# Nanobody variants against a plasmid stabilization protein

Target, a plasmid stabilization protein from Pseudomonadota: MSHIKLSGRARGDIIQLYDFLAQFDLTVADNGNDAIIAGLEYLEAHPHSGAPVEDRPNVRKSIVAFGASGYLIFHKRYDKMDTNLIARIIHQKEWYDARTIGLAEEKIEEIQLN

Starting nanobody, numbered sequentially along the chain: EVQLLESGGGLVQPGGSLRLSCAASGFSFFLYDMSWVRQAPGKGPEWVSGIGRRGGSTYYADSVKGRFTISRDNSKNTLYLQMNSLRAEDTAVYYCARNKYSGGRSVDDLYYRGQGTLVTVSS

In silico complex, binder last:
């Protein structure tokens, strides 16, 4: 089992994704959040899973199925601390639209573990 | 490692009030619905109250509705239970619990409880 650490931006991503759905249907918002949790738990159990990100060899993306499209979890592995830092969580369609191209390029902060 | 640490229990007279706290660590608290469970001496665990992960949705067992108020502070990773108008039948060990999924209202829907905090309501 590995540790999962959410970056401040990934925490904000989860809140925004929830709030977007909640304006239409709270049950759908809760289900989307539960899907994200399941994806994070999978990564905790399989810390090297996910597909490589082009031109970012230390970053992987994991697909979370939800609805027609789902989400991508972008994460970086820190083997010495047995930790995966969650850098971003983005709606899959939004990632492949031009407006989200720069998000995977942000430097993942080192996490201090308490 | 998921840790849940309850506090605030004690001895109170019928009609009195207590506020329970639960300090959570080792997981991303804001992602999870949370619950309070109690276990009276010689009885099985009973779900008491639950709260949605954003704090907006609250749920109560019929036996405590109108007297207990659940709340949470995600910035402090803390769950609370305000207990008013306490009765002898509220005497129990109270446990903080993490829900397995949204909206769960049964002890079977819960992960982990701490050591609990004893609430005794007696004259």
């Amino acid at each position: 089992m590995s540790h999962i650490k959410l970056s401040g931006r990934a925490r904000g991503d989860i809140i925004q994704l929830y709030d977007f759905l909640a304006q239409f249907d709270l049950t759908v918002a809760d289900n989307g959040n539960d899907a994200i949790i399941a994806g994070l738990e999978y990564l905790e159990a399989h810390p090297h899973s996910g597909a490589p990100v082009e031109d970012r060899p230390n970053v992987r993306k994991s697909i979370v199925a939800f609805g027609a499209s789902g989400y991508l979890i972008f994460h970086k592995r820190y083997d010495k601390m047995d930790t995966n830092l969650i850098a971003r969580i983005i709606h899959q369609k939004e990632w492949y639209d031009a407006r989200t191209i720069g998000l995977a390029e942000e430097k993942i902060e080192e996490i201090q573990l308490n | 490692e998921v840790q849940l640490l309850e506090s605030g229990g004690g001895l109170v007279q019928p009609g009195g009030s207590l506020r329970l706290s639960c300090a959570a660590s080792g997981f991303s608290f804001f992602l999870y619905d949370m619950s309070w469970v109690r276990q009276a001496p010689g009885k099985g665990p009973e779900w008491v109250s639950g709260i949605g992960r954003r704090g907006g949705s609250t749920y109560y067992a019929d036996s405590v509705k109108g007297r207990f108020t659940i709340s949470r502070d995600n910035s402090k990773n803390t769950l609370y239970l305000q207990m008013n108008s306490l009765r002898a039948e509220d005497t129990a060990v109270y446990y903080c619990a993490r829900n397995k999924y949204s909206g769960g209202r049964s002890v079977d829907d819960l992960y982990y409880r701490g050591q609990g905090t004893l609430v005794t309501v007696s004259s």

All structures and binding outcomes here are computational estimates, and none has been measured.

## Round 1: Arg54His

Binder Arg54, in CDR2, rests against target Tyr18. Swapping it for histidine is predicted to be damaging, so the starting design remains the current lead. The variant cannot be placed reliably on the target, but the shorter histidine may lack the reach to lie along the tyrosine ring.

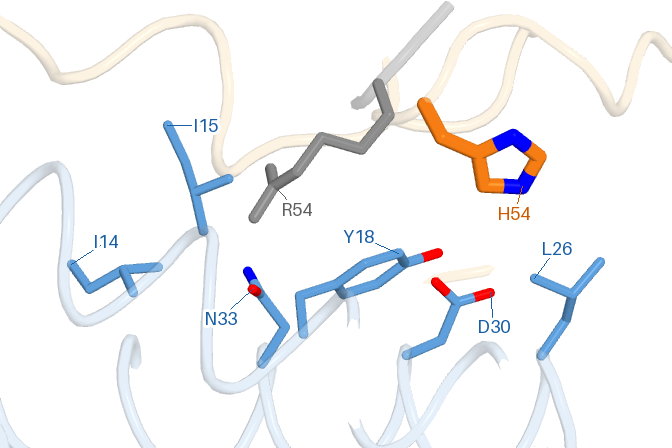
Arg54His, with the old side chain in gray, the new one in orange, and target residues including Ile15, Tyr18 and Asn33 in blue. Dashes in these pictures mark polar contacts in a single prediction; the text follows the consensus of the predictions, so the two can differ.

## Round 2: Ser28Gly

This swap removes the side chain of CDR1 Ser28, which only grazes target Leu6. The predicted effect is damaging, and serine stays. No dependable binding geometry emerges, though the flexibility of glycine could leave the loop less well organized.

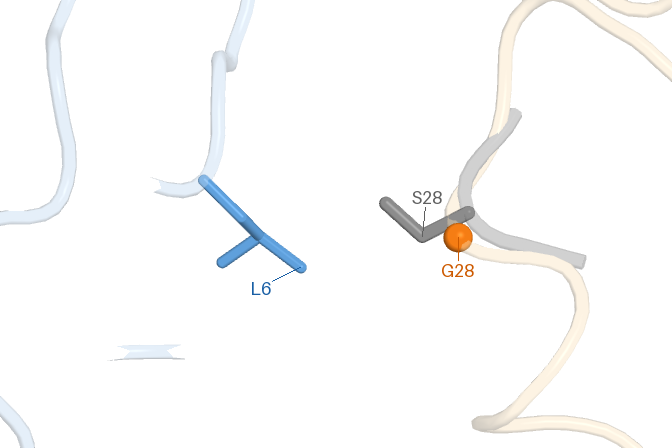
Ser28Gly beside target Leu6.

## Round 3: Gly56Tyr

Tyrosine replaces CDR2 Gly56, which has no consistent contact with the target. The swap is predicted to be advantageous and joins the current lead. Tyr56 lies against target Tyr18, Ala22 and Leu26 and hydrogen bonds to Asp19. Elsewhere, binder Arg54 gains contact with target Ile15, while binder Ser102 loses a hydrogen bond to target Asp34. The ring probably helps by covering a largely nonpolar helical patch that glycine leaves open.

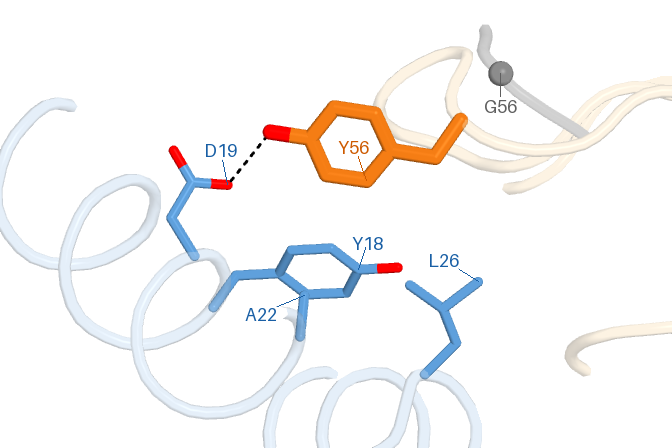
Gly56Tyr with target Tyr18, Asp19, Ala22 and Leu26.

## Round 4: Ser28Tyr

Binder Ser28, in marginal contact with target Leu6, becomes tyrosine. This is predicted to be advantageous, and the current lead now carries Tyr28 and Tyr56. The new residue sits against Leu6, in a target strand, and hydrogen bonds to its backbone. A larger side chain seems to bridge a gap that serine cannot fill.

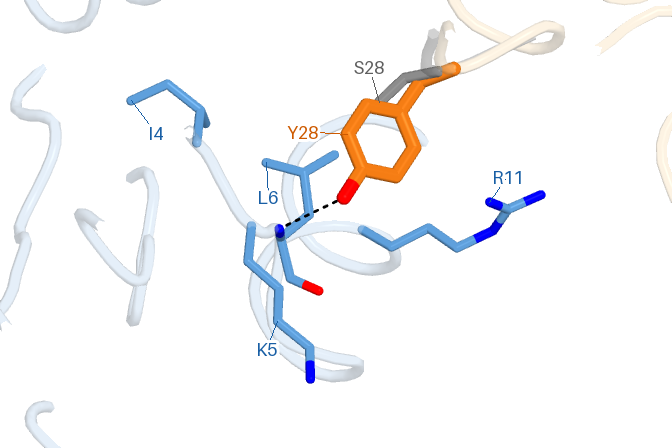
Ser28Tyr near target Ile4, Lys5, Leu6 and Arg11.

## Round 5: Phe30Tyr

CDR1 Phe30 nestles among target Leu6, Arg11, Ile14 and Ile15. Adding a hydroxyl to make tyrosine is predicted to be severely damaging, and the swap is dropped. Tyr30 retains only the Arg11 contact, while binder Arg54 and Tyr56 lose target Ile15 and Ala22, respectively. The mostly hydrophobic site probably has neither room nor a suitable partner for the hydroxyl.

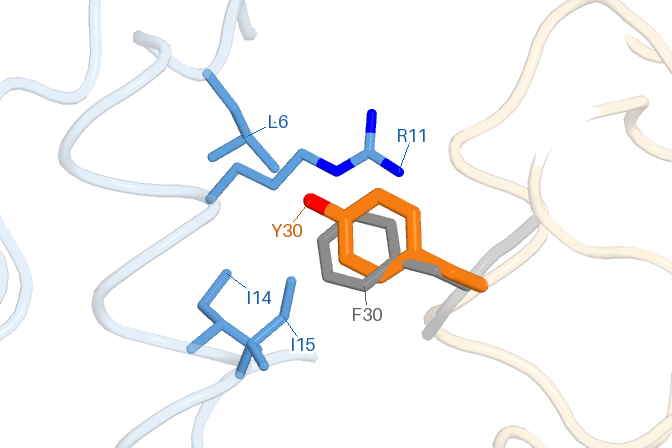
Phe30Tyr among target Leu6, Arg11, Ile14 and Ile15.

## Round 6: Leu31Val and Arg53Glu

This round pairs Leu31Val in CDR1 with Arg53Glu in CDR2. Leu31 contacts target Ile14 and Ile37, and its backbone hydrogen bonds to Asn33. Arg53 touches target Tyr18 and Asn33 and forms salt bridges with Asp30 and Asp34.

Together the swaps are predicted to be highly damaging, and neither is kept. The modelled complex is too uncertain to interpret. Glutamate could be repelled by the target aspartates, and valine could fall short of the isoleucines, but the effects cannot be separated.

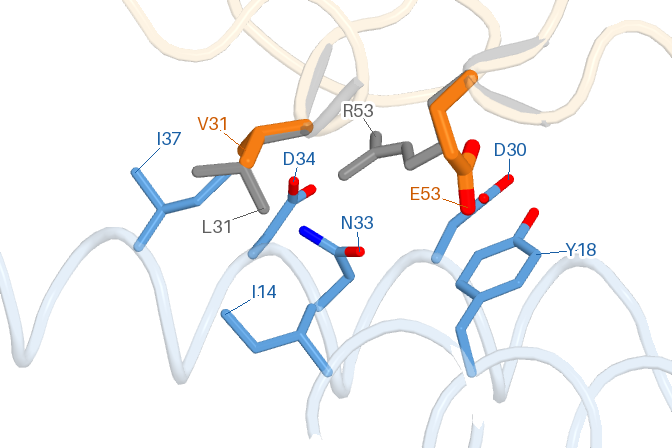
Leu31Val and Arg53Glu laid onto the earlier design's pose, with target Ile14, Tyr18, Asp30, Asn33, Asp34 and Ile37.

## Round 7: Tyr28Leu and Tyr56Asn

Leucine replaces binder Tyr28, which engages target Leu6, and asparagine replaces binder Tyr56, which meets target Tyr18, Asp19, Ala22 and Leu26. The combination is predicted to be strongly damaging, so both tyrosines stay.

Leu28 still touches Leu6 but has no hydrogen bond to it, and Asn56 makes no lasting contact. Binder Phe30 and Arg54 both lose target Ile15. New hydrogen bonds, from binder Tyr32 to target Glu41 and from binder Ser102 to target Asp30, apparently do not compensate. Lost aromatic surface is a plausible cause, although each swap's share is unknown.

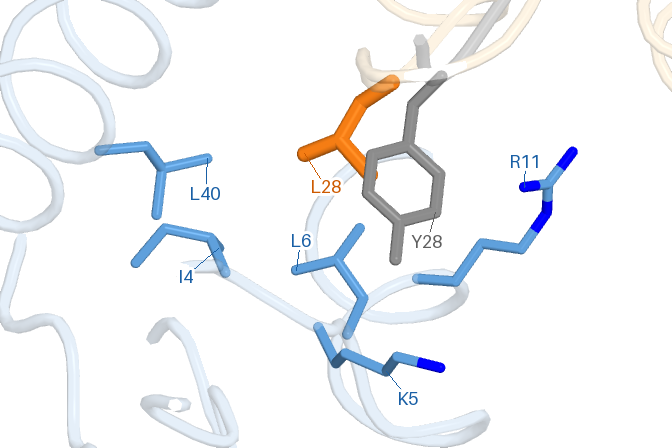
Tyr28Leu with target Ile4, Lys5, Leu6, Arg11 and Leu40.

## Round 8: Arg53Ser and Tyr101Arg

Binder Arg53, which pairs with target Asp30 and Asp34 and leans on Tyr18 and Asn33, becomes serine. CDR3 Tyr101, which just brushes target Asp34, becomes arginine. The pair is predicted to be advantageous, and both enter the current lead.

Ser53 only skims Tyr18 and Asn33, Arg101 hardly reaches Asp34, and binder Arg54 loses target Ile15. These contacts do not explain the gain, and neither swap can be credited alone. The salt bridges of Arg53 do appear dispensable in this combination.

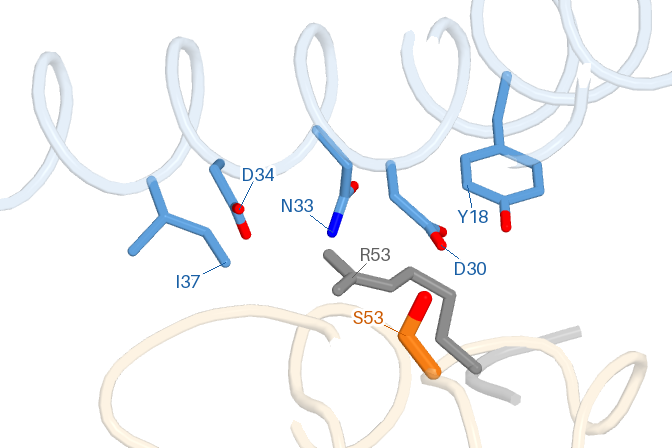
Arg53Ser facing target Tyr18, Asp30, Asn33, Asp34 and Ile37.

## Round 9: Tyr28Arg and Arg101Tyr

Arginine replaces binder Tyr28, the partner of target Leu6, while binder Arg101, at the edge of target Asp34, reverts to tyrosine. A severely damaging effect is predicted, and the current lead stands. The variant has no trustworthy placement. Arg28 may be poorly suited to a site near target Lys5 and Arg11, but the return of Tyr101 could also contribute.

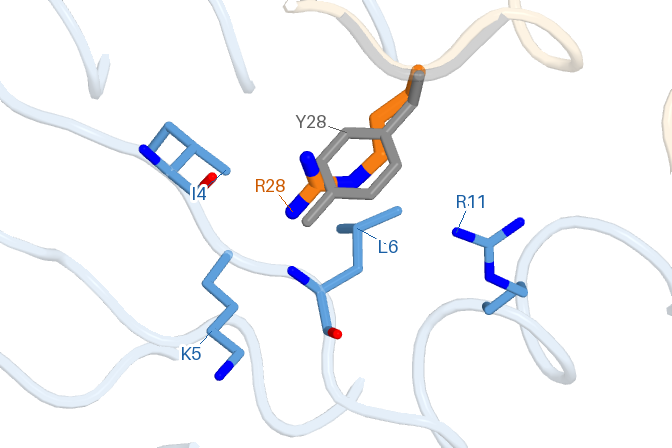
Tyr28Arg laid onto the earlier design's pose, with target Ile4, Lys5, Leu6 and Arg11.

## Round 10: Tyr56Ile

In the current lead, Tyr56 contacts target Tyr18 and Leu26 and hydrogen bonds to Asp19. Isoleucine is predicted to be tolerated here, with no clear gain, so tyrosine is retained. Ile56 keeps only the Leu26 contact. Hydrophobic contact with that leucine may therefore matter more than the ring or its hydrogen bond.

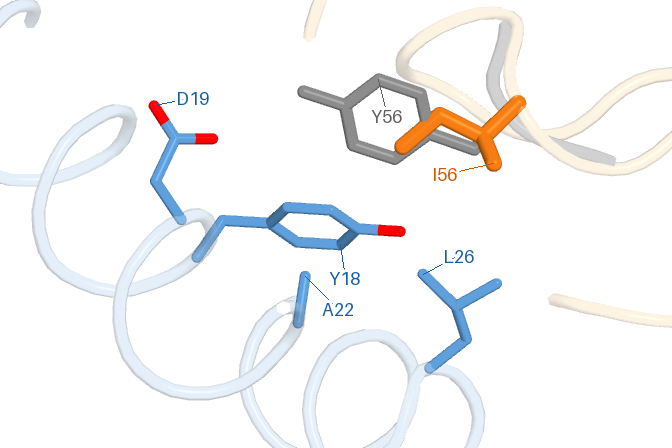
Tyr56Ile with target Tyr18, Asp19, Ala22 and Leu26.

## Round 11: Arg101Gly

Binder Arg101, in faint contact with target Asp34, is reduced to glycine. The prediction is neutral, and the current lead keeps arginine. Gly101 is similarly peripheral to Asp34, which suggests that the gain in round 8 does not depend on a positive charge here.

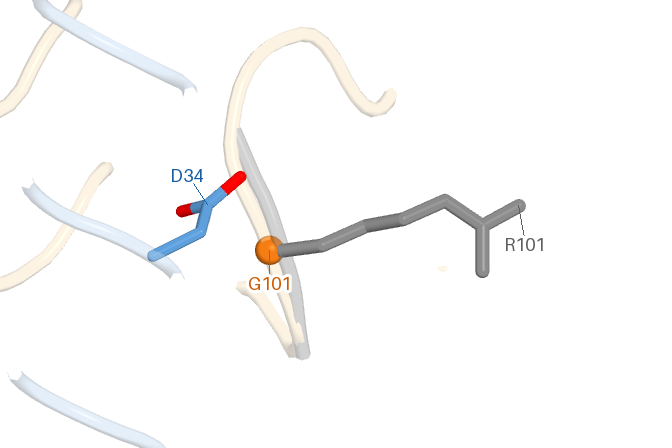
Arg101Gly beside target Asp34.

## Round 12: Tyr32Phe and Leu110Phe

Phenylalanine replaces both CDR1 Tyr32, which touches target Ile37 and hydrogen bonds to Glu41, and CDR3 Leu110, which has no regular target partner. The swaps are predicted to be tolerated but bring no advantage and are not carried forward. Phe32 preserves the Ile37 contact without the hydrogen bond, and Phe110 stays out of the interface. The ring alone seems sufficient at position 32.

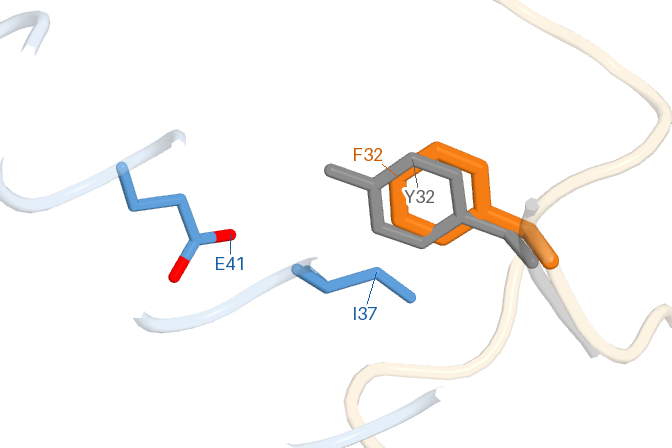
Tyr32Phe with target Ile37 and Glu41.

## Round 13: Phe30Leu

Leucine takes the place of binder Phe30 against target Leu6, Arg11, Ile14 and Ile15. This is predicted to be highly damaging, and phenylalanine stays. Leu30 reaches only Arg11 and Ile14, although binder Tyr28 gains a hydrogen bond to the backbone of target Ile4. Leucine is hydrophobic but probably too small to span the site from strand to helix.

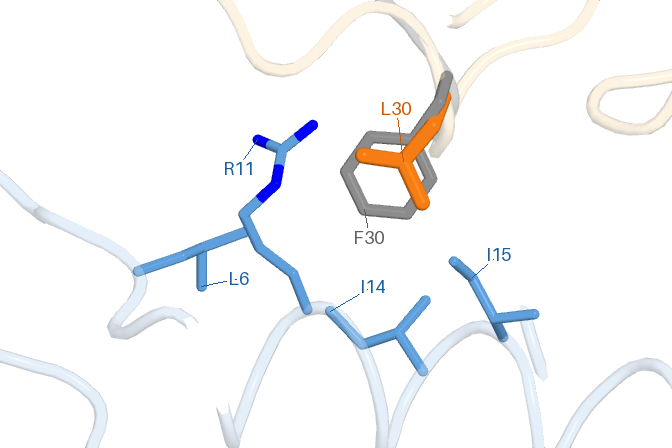
Phe30Leu among target Leu6, Arg11, Ile14 and Ile15.

## Round 14: Phe30Ile

Binder Phe30, with the same target neighbours, is swapped for isoleucine. The predicted result is again strongly damaging, leaving the current lead unchanged. Ile30 contacts only target Ile15, and binder Arg54 loses a hydrogen bond to target Asn33. Taken with the tyrosine and leucine variants, this points to a site that prefers a flat, wholly nonpolar ring.

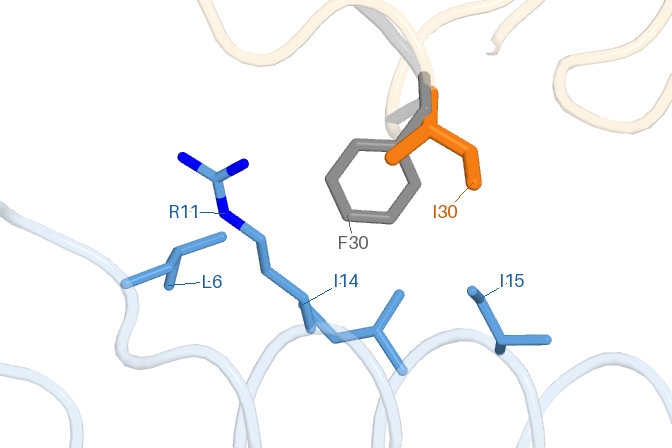
Phe30Ile among target Leu6, Arg11, Ile14 and Ile15.

## Round 15: Tyr28Phe

Binder Tyr28 lies on target Leu6 and hydrogen bonds to its backbone. Removing its hydroxyl is predicted to be tolerated, with little change either way, and Tyr28 remains. Phe28 lacks the hydrogen bond but extends along target Ile4, Lys5 and Leu6. Either that bond contributes little or the broader contact with the strand makes up for it.

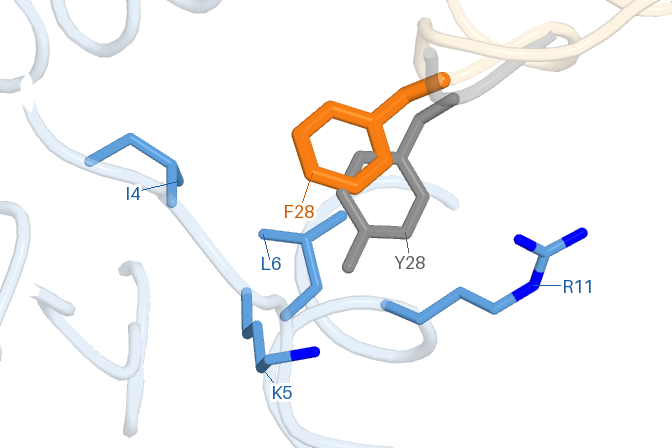
Tyr28Phe near target Ile4, Lys5, Leu6 and Arg11.

## Round 16: Ser102Asn

CDR3 Ser102 touches target Asp30 and hydrogen bonds to Asp34 through both its backbone and its side chain. A swap to asparagine is predicted to be damaging and is not adopted. Asn102 has only a glancing contact with Asp34. The larger amide probably cannot fit the close spacing that lets serine make those bonds.

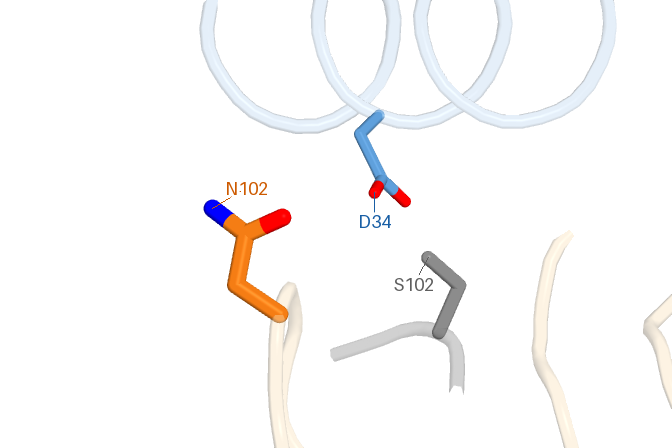
Ser102Asn beside target Asp34, with the old binder laid onto the new pose.

## The resulting design and the target's preferences

The best design overall is the lead from round 8, which carries Ser28Tyr, Arg53Ser, Gly56Tyr and Tyr101Arg. It is predicted to be far better than the start, and its interface is modelled with confidence.

Final sequence: EVQLLESGGGLVQPGGSLRLSCAASGFYFFLYDMSWVRQAPGKGPEWVSGIGSRGYSTYYADSVKGRFTISRDNSKNTLYLQMNSLRAEDTAVYYCARNKRSGGRSVDDLYYRGQGTLVTVSS

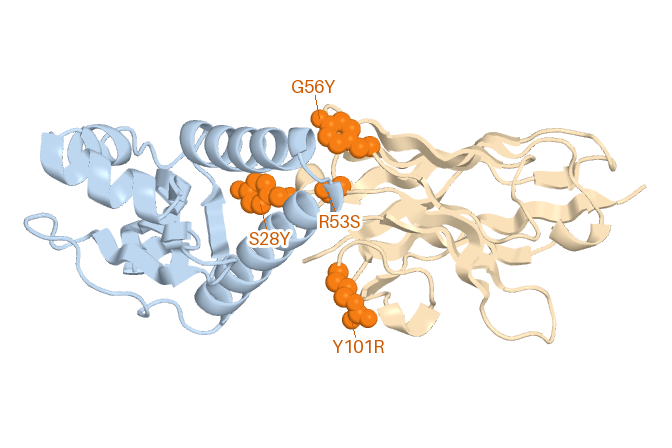
The whole final complex, with the target in pale blue, the binder in pale orange, and side chains that differ from the start as orange spheres.

The predictions favor an aromatic, largely nonpolar CDR1. Binder position 30 is best served by phenylalanine, spanning target Leu6, Arg11, Ile14 and Ile15, and position 28 by tyrosine or phenylalanine against the target strand. Binder Leu31 and an aromatic ring at position 32 cover target Ile37, although neither position is varied alone.

In CDR2 they favor arginine at position 54, against target Tyr18, and tyrosine or isoleucine at 56, reaching target Leu26. In CDR3 they favor the small, polar Ser102 next to target Asp34. The tyrosine hydroxyls at binder positions 28, 32 and 56 each appear optional, as do positive charges at 53 and 101.

The predictions disfavor tyrosine, leucine or isoleucine at binder position 30, glycine or serine at 28, glycine at 56, histidine at 54 and asparagine at 102. Placing like charges together, with glutamate at 53 or arginine at 28, also looks unfavorable, though that evidence comes only from paired swaps.